# Design review: a nanobody against an Acidobacteriota transcriptional regulator

The target is a transcriptional regulator from Acidobacteriota.

Target sequence: MAELKNPRLRALQSRDAIELLSDKWRIPILHVLSPAPLRSGELQKAMSEVSPKVLTQTLRRMERDGLISRMVYPVVPPKVEYRITSMGRSLLGPLRDLCLWAKAHGKERDQARRNFDRKQENRPAALSH

Starting nanobody, numbered sequentially along the chain: QVQLVESGGGLVQAGGSLRLSCAASGSTSFIFWYGWYRQAPGKQRDFLAVIMANDIKIYADSVKGRFTISRDNAKNTAYLQMNSLKVEDTAVYYCAANDVPLGYTTYWGQGTQVTVSS

Here is the predicted structure of the unmutated complex.
């Protein structure tokens, strides 16, 4: 992971924001936890399409980033719950806006890709080097 | 936009039953979960139950065995069947819904009053 050396350009790299979006399961997990805290088994059941290994890895990353918390209650048997944090909940708005932008510009982006691909097919081979 | 309207509240004697409905209108094809909450005067809003698109149902411990959540996707409606009601269940009951897990917000109804008399 290369960082730009210029401080003003480095601020534009937005690495922290990109890392928060790096995993396609984070947003679904935040939404599943938004109604109430869930026990591990309840969360796995709600995320049944995600393997237990991938779910555990994702939850650990989200906990490390402060988006969720893992709570262990001193009862018998021990009770473990996951909950969305206030910071994790505050992320839902920005993520929604980004997803709405992506949806609103989907056709335009597809057309841009097609235009680019068509121009590349038409480039003389000598100029492609 | 999604609009939620609760109905079915009212006055009921302890031990009785009520069935609440939450009718969704607008852009409803992507609702992922419906939830029921309640709020007594001066208290925080309490979670009661949620039903997700994959039909997973989760209940607060305080209502397990007494309350049942369900949904009818053809009618865009969620239900809360409340049995063995207690005076402690007196509150304003709110429906909530969340559309597609990506890119949308949580919607709330205006609430419906449930009063349980002894």

Every structure and every effect reported here comes from computation, not measurement.

## V50M

Binder V50, in CDR2, rests against P35 in a target loop. With V50M, the predicted call is reduced binding, so the starting design remains the reference. The mutant has no reliable pose, and methionine may be too long for the space beside the proline.

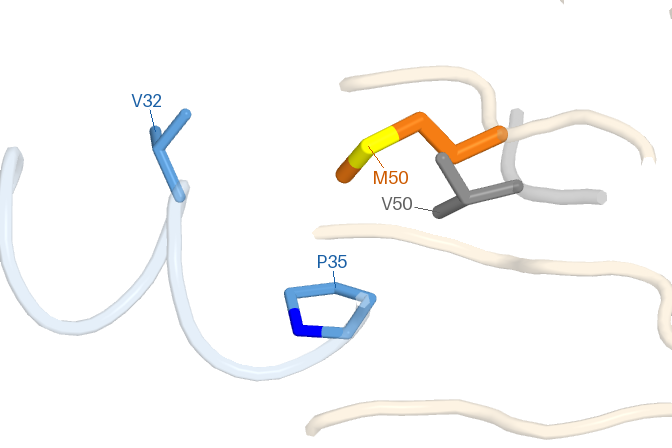
V50M near target V32 and P35, with the old side chain gray, the new one orange and target residues blue. The close-ups each come from a single predicted structure, whose polar contacts are dashed; the description keeps to bonds found in a majority of the models.

## V50I+I56V+L102I

In CDR2, V50 touches target P35 and I56 touches target K45 and A46, while CDR3's L102 meets target I27. Together the edits send predicted binding far below the reference. No dependable pose emerges. All three keep hydrophobic character, which suggests that shape matters, but none can be blamed individually.

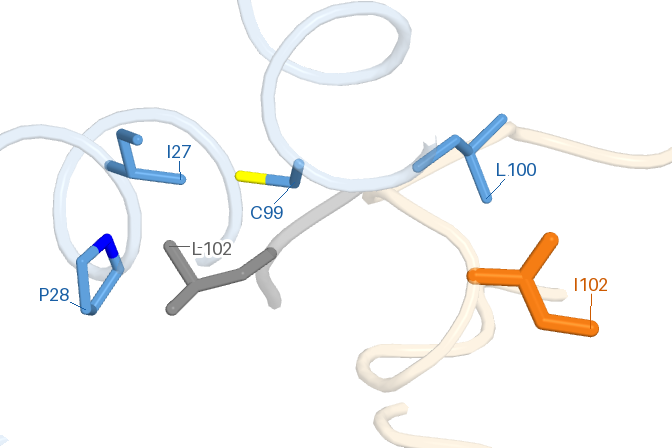
L102I laid onto the earlier pose, near target I27, P28, C99 and L100.

## I58L

CDR2's I58 lies against target L38 and E42. Variant I58L is predicted to lower affinity, and its placement is uncertain. Leucine has the same volume as isoleucine but branches farther from the backbone, so this position may prefer a beta-branched side chain.

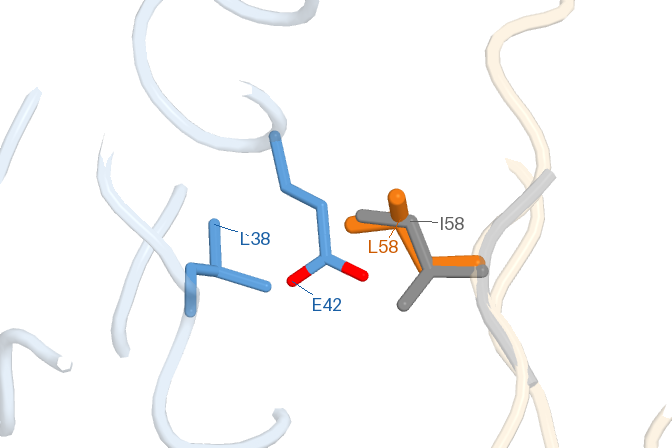
I58L beside target L38 and E42.

## W33Y+P101Y+T105D

CDR1's W33 covers target P35. In CDR3, P101 has no steady partner, and T105 both touches and hydrogen-bonds to target R96. The predicted call is weaker binding, without a settled pose. A smaller ring over the proline could be responsible, though the edits cannot be separated. Offering aspartate to the arginine does not rescue the combination.

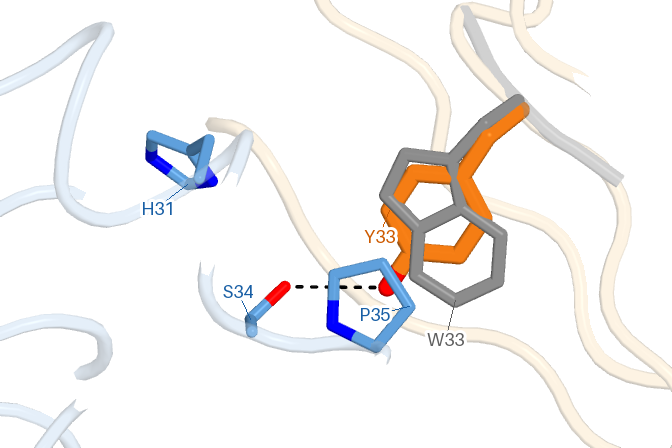
W33Y near target H31, S34 and P35.

## P101L+Y104Q

Both positions are in CDR3, where P101 makes no lasting contact and Y104 only grazes target R96. Predicted binding is about level with the reference, and neither edit is kept. L101 meets target R96 and L100 and forms a backbone hydrogen bond to R96, while Q104 brushes target G93. The added contacts bring no evident net benefit.

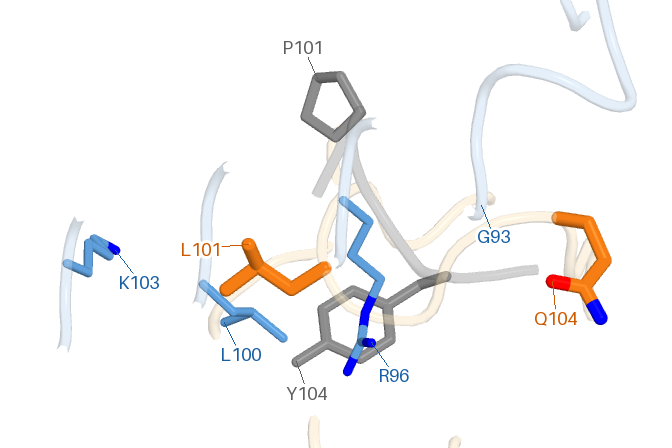
P101L+Y104Q near target G93, R96, L100 and K103, with the old binder laid onto the new pose.

## N54V+N98Q+L102A

CDR2's N54 hydrogen-bonds to the backbone of target A46, and CDR3's N98 and L102 touch target H31 and I27 respectively. This variant is modelled as strongly affinity-lowering and cannot be placed with confidence. Valine cannot make a side-chain hydrogen bond and alanine offers little surface, so either could contribute. The effect of N98Q itself is unresolved.

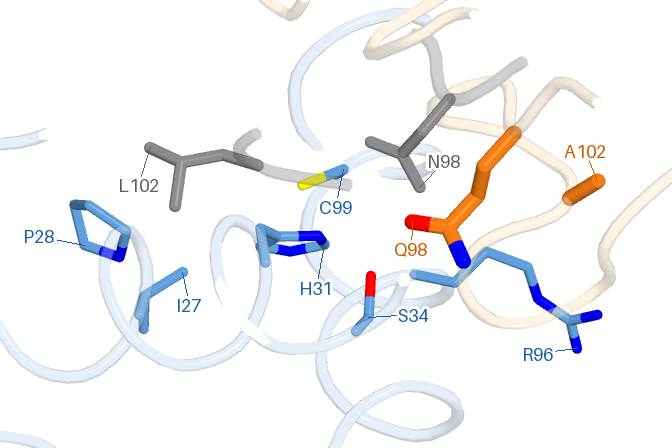
N98Q+L102A near target I27, H31, S34, R96 and C99.

## M52F

CDR2's M52 sits against V32 and A46, both in target helices. The predicted call for M52F is enhanced binding, and the mutant becomes the reference. F52 keeps both partners and adds target P35, while binder Y104 gains contacts with target H31 and C99. A broad, rigid ring probably fills this hydrophobic patch better than flexible methionine.

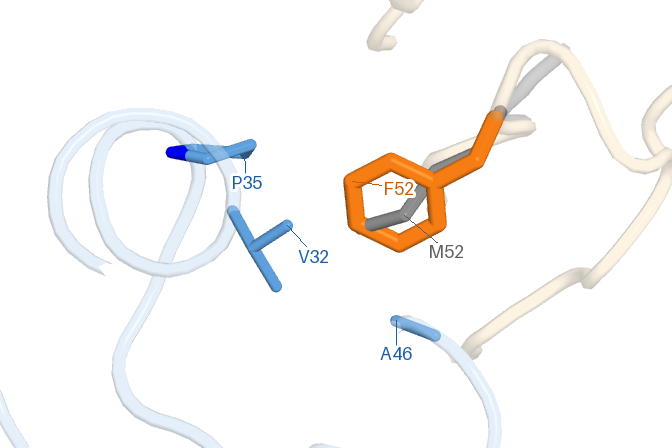
M52F among target V32, P35 and A46.

## F32Y

CDR1's F32 leans on target H31 and V32. F32Y leaves predicted binding essentially flat and is not adopted. Tyrosine keeps the same partners, and elsewhere binder Y104 picks up target L92. The ring seems to do the work, with the hydroxyl tolerated but adding little.

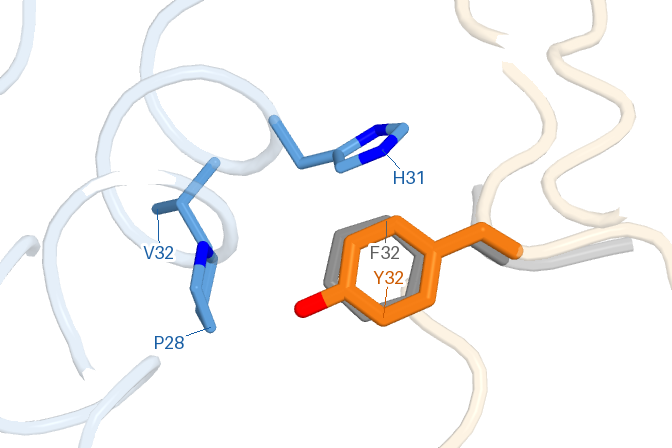
F32Y near target P28, H31 and V32.

## V50I

V50 still rests on target P35, which binder F52 now also touches. Alone, V50I is predicted to lower affinity sharply, and no reliable pose remains. Isoleucine keeps valine's branching and adds just one carbon, so the fit here appears very tight. This edit may also have been enough to sink the earlier triple mutant containing it.

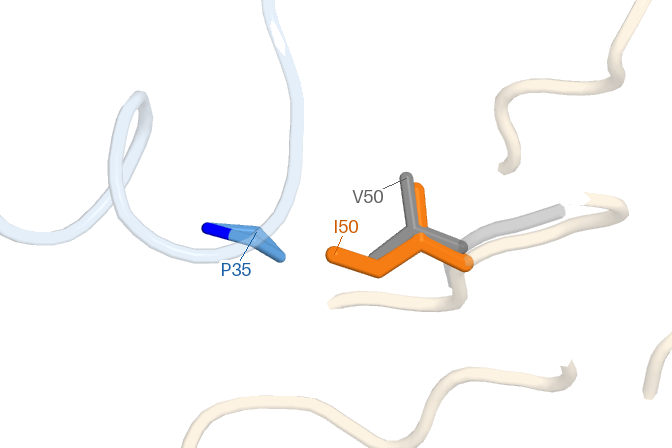
V50I beside target P35.

## W33F+I56N

In the reference, W33 covers target P35 and hydrogen-bonds to target S34 and the H31 backbone, while I56 touches target K45. The predicted call is much weaker binding. F33 still meets P35 and N56 still meets K45, but both hydrogen bonds from position 33 disappear. Loss of the indole NH is a plausible cause, although I56N may share responsibility.

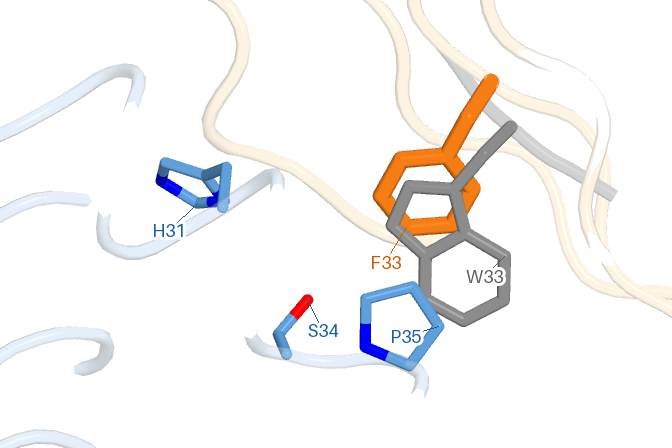
W33F near target H31, S34 and P35.

## F32G+F52S

Binder F32 contacts target H31 and V32, and binder F52 spans target V32, P35 and A46. The pair drops predicted binding far below the reference, leaving no trustworthy pose. Removing both rings probably strips the hydrophobic cover from V32, though their separate contributions are unknown.

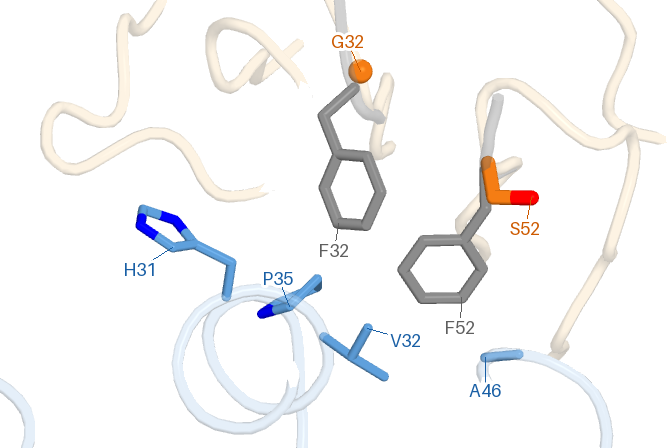
F32G+F52S laid onto the earlier pose, near target H31, V32, P35 and A46.

## W33I

W33 supplies a ring against target P35 and hydrogen bonds to target H31 and S34. Variant W33I is computed to be strongly affinity-lowering, with no settled pose. Isoleucine is hydrophobic but has neither a flat face nor a donor, so hydrophobicity alone appears insufficient. The tyrosine and phenylalanine combinations also fit a specific need for tryptophan.

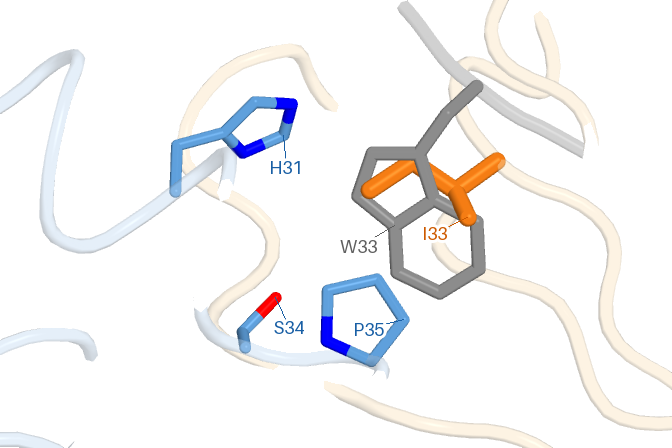
W33I beside target H31, S34 and P35.

## V50Y

This edit puts an aromatic ring where V50 meets target P35. The predicted call is a large loss of binding, and the complex has no dependable arrangement. Aromatic rings often pair well with proline, but there is probably no room here. Methionine, isoleucine and tyrosine all exceed valine in size, and all fare worse.

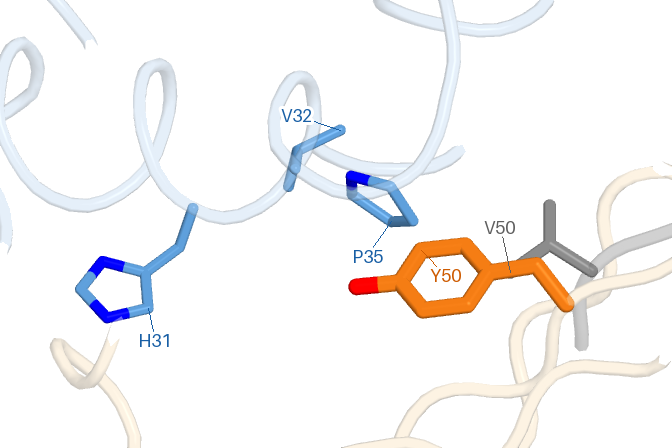
V50Y near target H31, V32 and P35.

## I56D+T105D

I56 lies against target K45, and T105 now only skims target R96. With both changed to aspartate, predicted binding falls far below the reference. There is no reliable pose in which to look for salt bridges. Nearby positive charges do not guarantee a gain, perhaps because a short carboxylate sheds water without reaching a good pairing geometry.

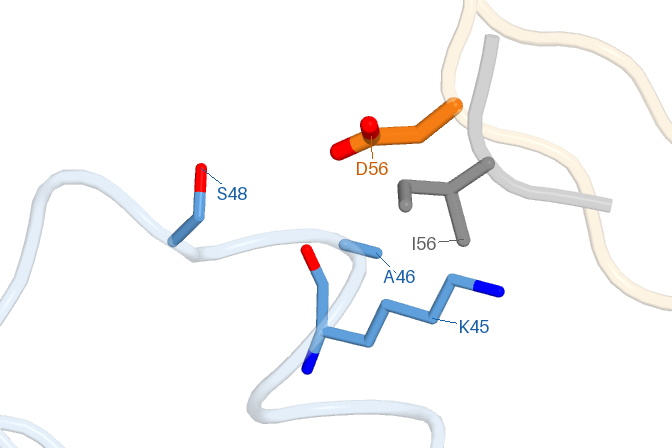
I56D near target K45, A46 and S48.

## W33I+Y104I

W33 engages target H31, S34 and P35, and Y104 spreads across target I27, H31, L95, R96 and C99. The variant is predicted to lose much of its affinity and has no clear placement. W33I causes a large loss by itself, so this says little about Y104I beyond its failure to compensate.

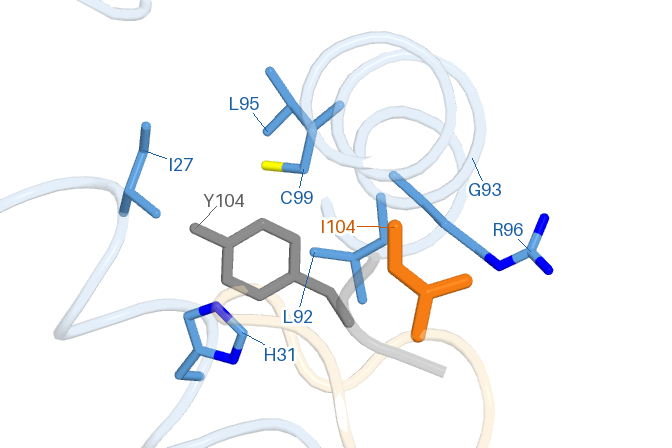
Y104I near target I27, H31, L95, R96 and C99.

## N98Q+P101Y

In CDR3, N98 hydrogen-bonds to target H31 and P101 just reaches target K103. The predicted call is improved binding, and both edits enter the reference. Q98 keeps the hydrogen bond and also packs against H31, while Y101 lightly touches target L100 and K103. Two contacts lapse: binder F47 with target P35, and binder Y104 with target I27.

Glutamine's extra reach may improve the fit, but neither edit is tested alone. Each appeared earlier in a losing combination, so such losses need not condemn every edit involved.

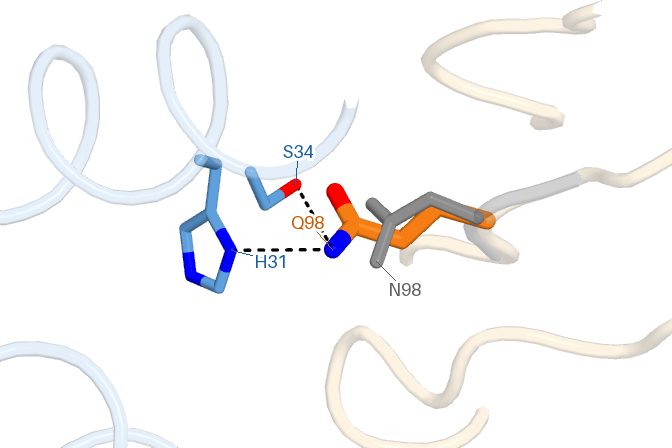
N98Q beside target H31 and S34.

## I56S+I58V+T105S

In the current reference, I56 touches target K45 and A46, I58 touches target L38 and E42, and T105 grazes target R96. Shrinking all three raises predicted binding, and this mutant becomes the reference. S56 retains only K45, V58 keeps both partners and S105 still grazes R96. Binder N54 gains a hydrogen bond to target S48.

Smaller side chains may let CDR2 settle more favorably, and valine preserves the beta-branching that I58L removed. The gain belongs to the three edits as a group.

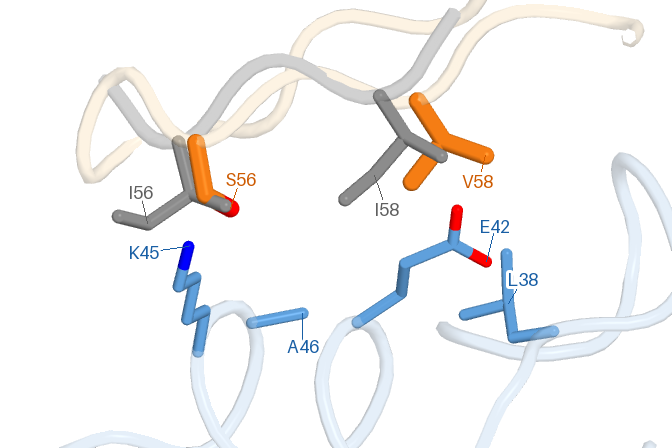
I56S+I58V near target L38, E42, K45 and A46.

## F32L+Y101L+Y104W

F32 contacts target H31 and V32, Y101 has a backbone hydrogen bond with target K103, and Y104 rests on target H31. This variant is modelled as affinity-lowering, so the reference stands. W104 spreads over target I27, H31, L95 and C99, but L32 only brushes H31 and L101 only brushes K103. Binder N54 also loses its hydrogen bond to the target A46 backbone. These losses plausibly outweigh the wider tryptophan contact.

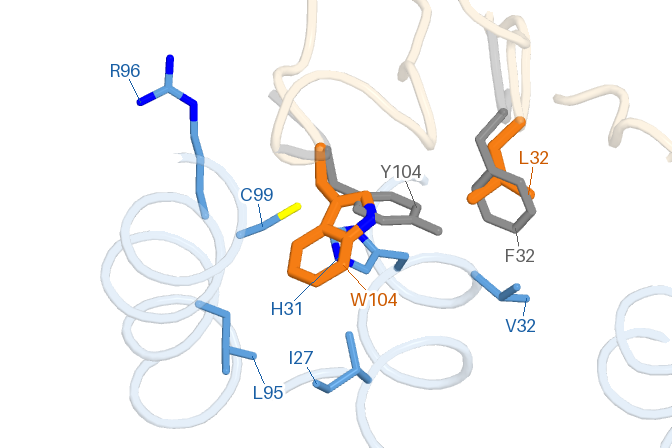
F32L+Y104W near target I27, H31, V32, L95 and C99.

## The resulting design

The best design carries M52F+I56S+I58V+N98Q+P101Y+T105S. Its predicted binding is far better than the starting nanobody's, and its interface is modelled with confidence.

Final sequence: QVQLVESGGGLVQAGGSLRLSCAASGSTSFIFWYGWYRQAPGKQRDFLAVIFANDSKVYADSVKGRFTISRDNAKNTAYLQMNSLKVEDTAVYYCAAQDVYLGYSTYWGQGTQVTVSS

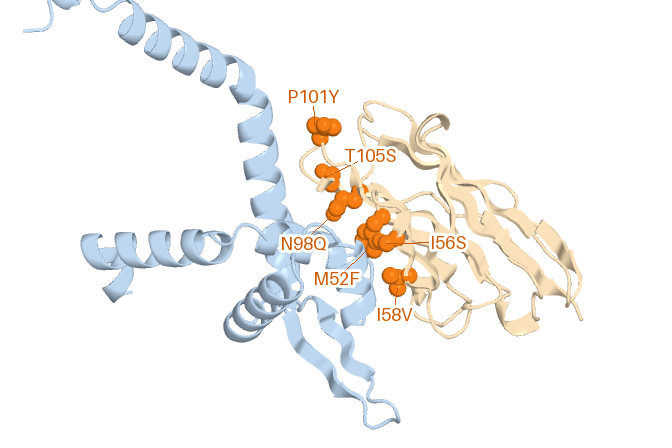
The whole final complex, with the target pale blue, the binder pale orange and side chains that differ from the start as orange spheres.

## What the predictions favor

The interface centers on target H31, V32, S34, P35 and A46. The predictions favor tryptophan at binder 33 to cover P35 and hydrogen-bond to S34, valine at 50 beside P35, and phenylalanine at 52 to span V32, P35 and A46. M52F is the only gain traced to a single edit. Binder 32 appears to want an aromatic ring, either phenylalanine or tyrosine. Q98 and Y104 also meet target H31, and the backbone of Y101 bonds to target K103.

Along CDR2, the favored combination is asparagine at 54, bonding to target S48 and the K45 and A46 backbone, serine at 56 against K45, and beta-branched valine at 58 against target L38 and E42.

The framework contributes modelled contacts that no mutant tests. Binder Y37 bonds to the target P35 backbone, F47 touches target A36, and D61 forms salt bridges with target R39 and K79. Binder K64 sits near the like charge of target R39.

The predictions argue against enlarging V50, replacing W33, placing leucine at 58 or removing the rings at 32 and 52 together. Aspartate at 56 or 105 appears only in losing combinations. Additional CDR3 contacts do not by themselves ensure better predicted binding, so a close fit around target P35 takes priority.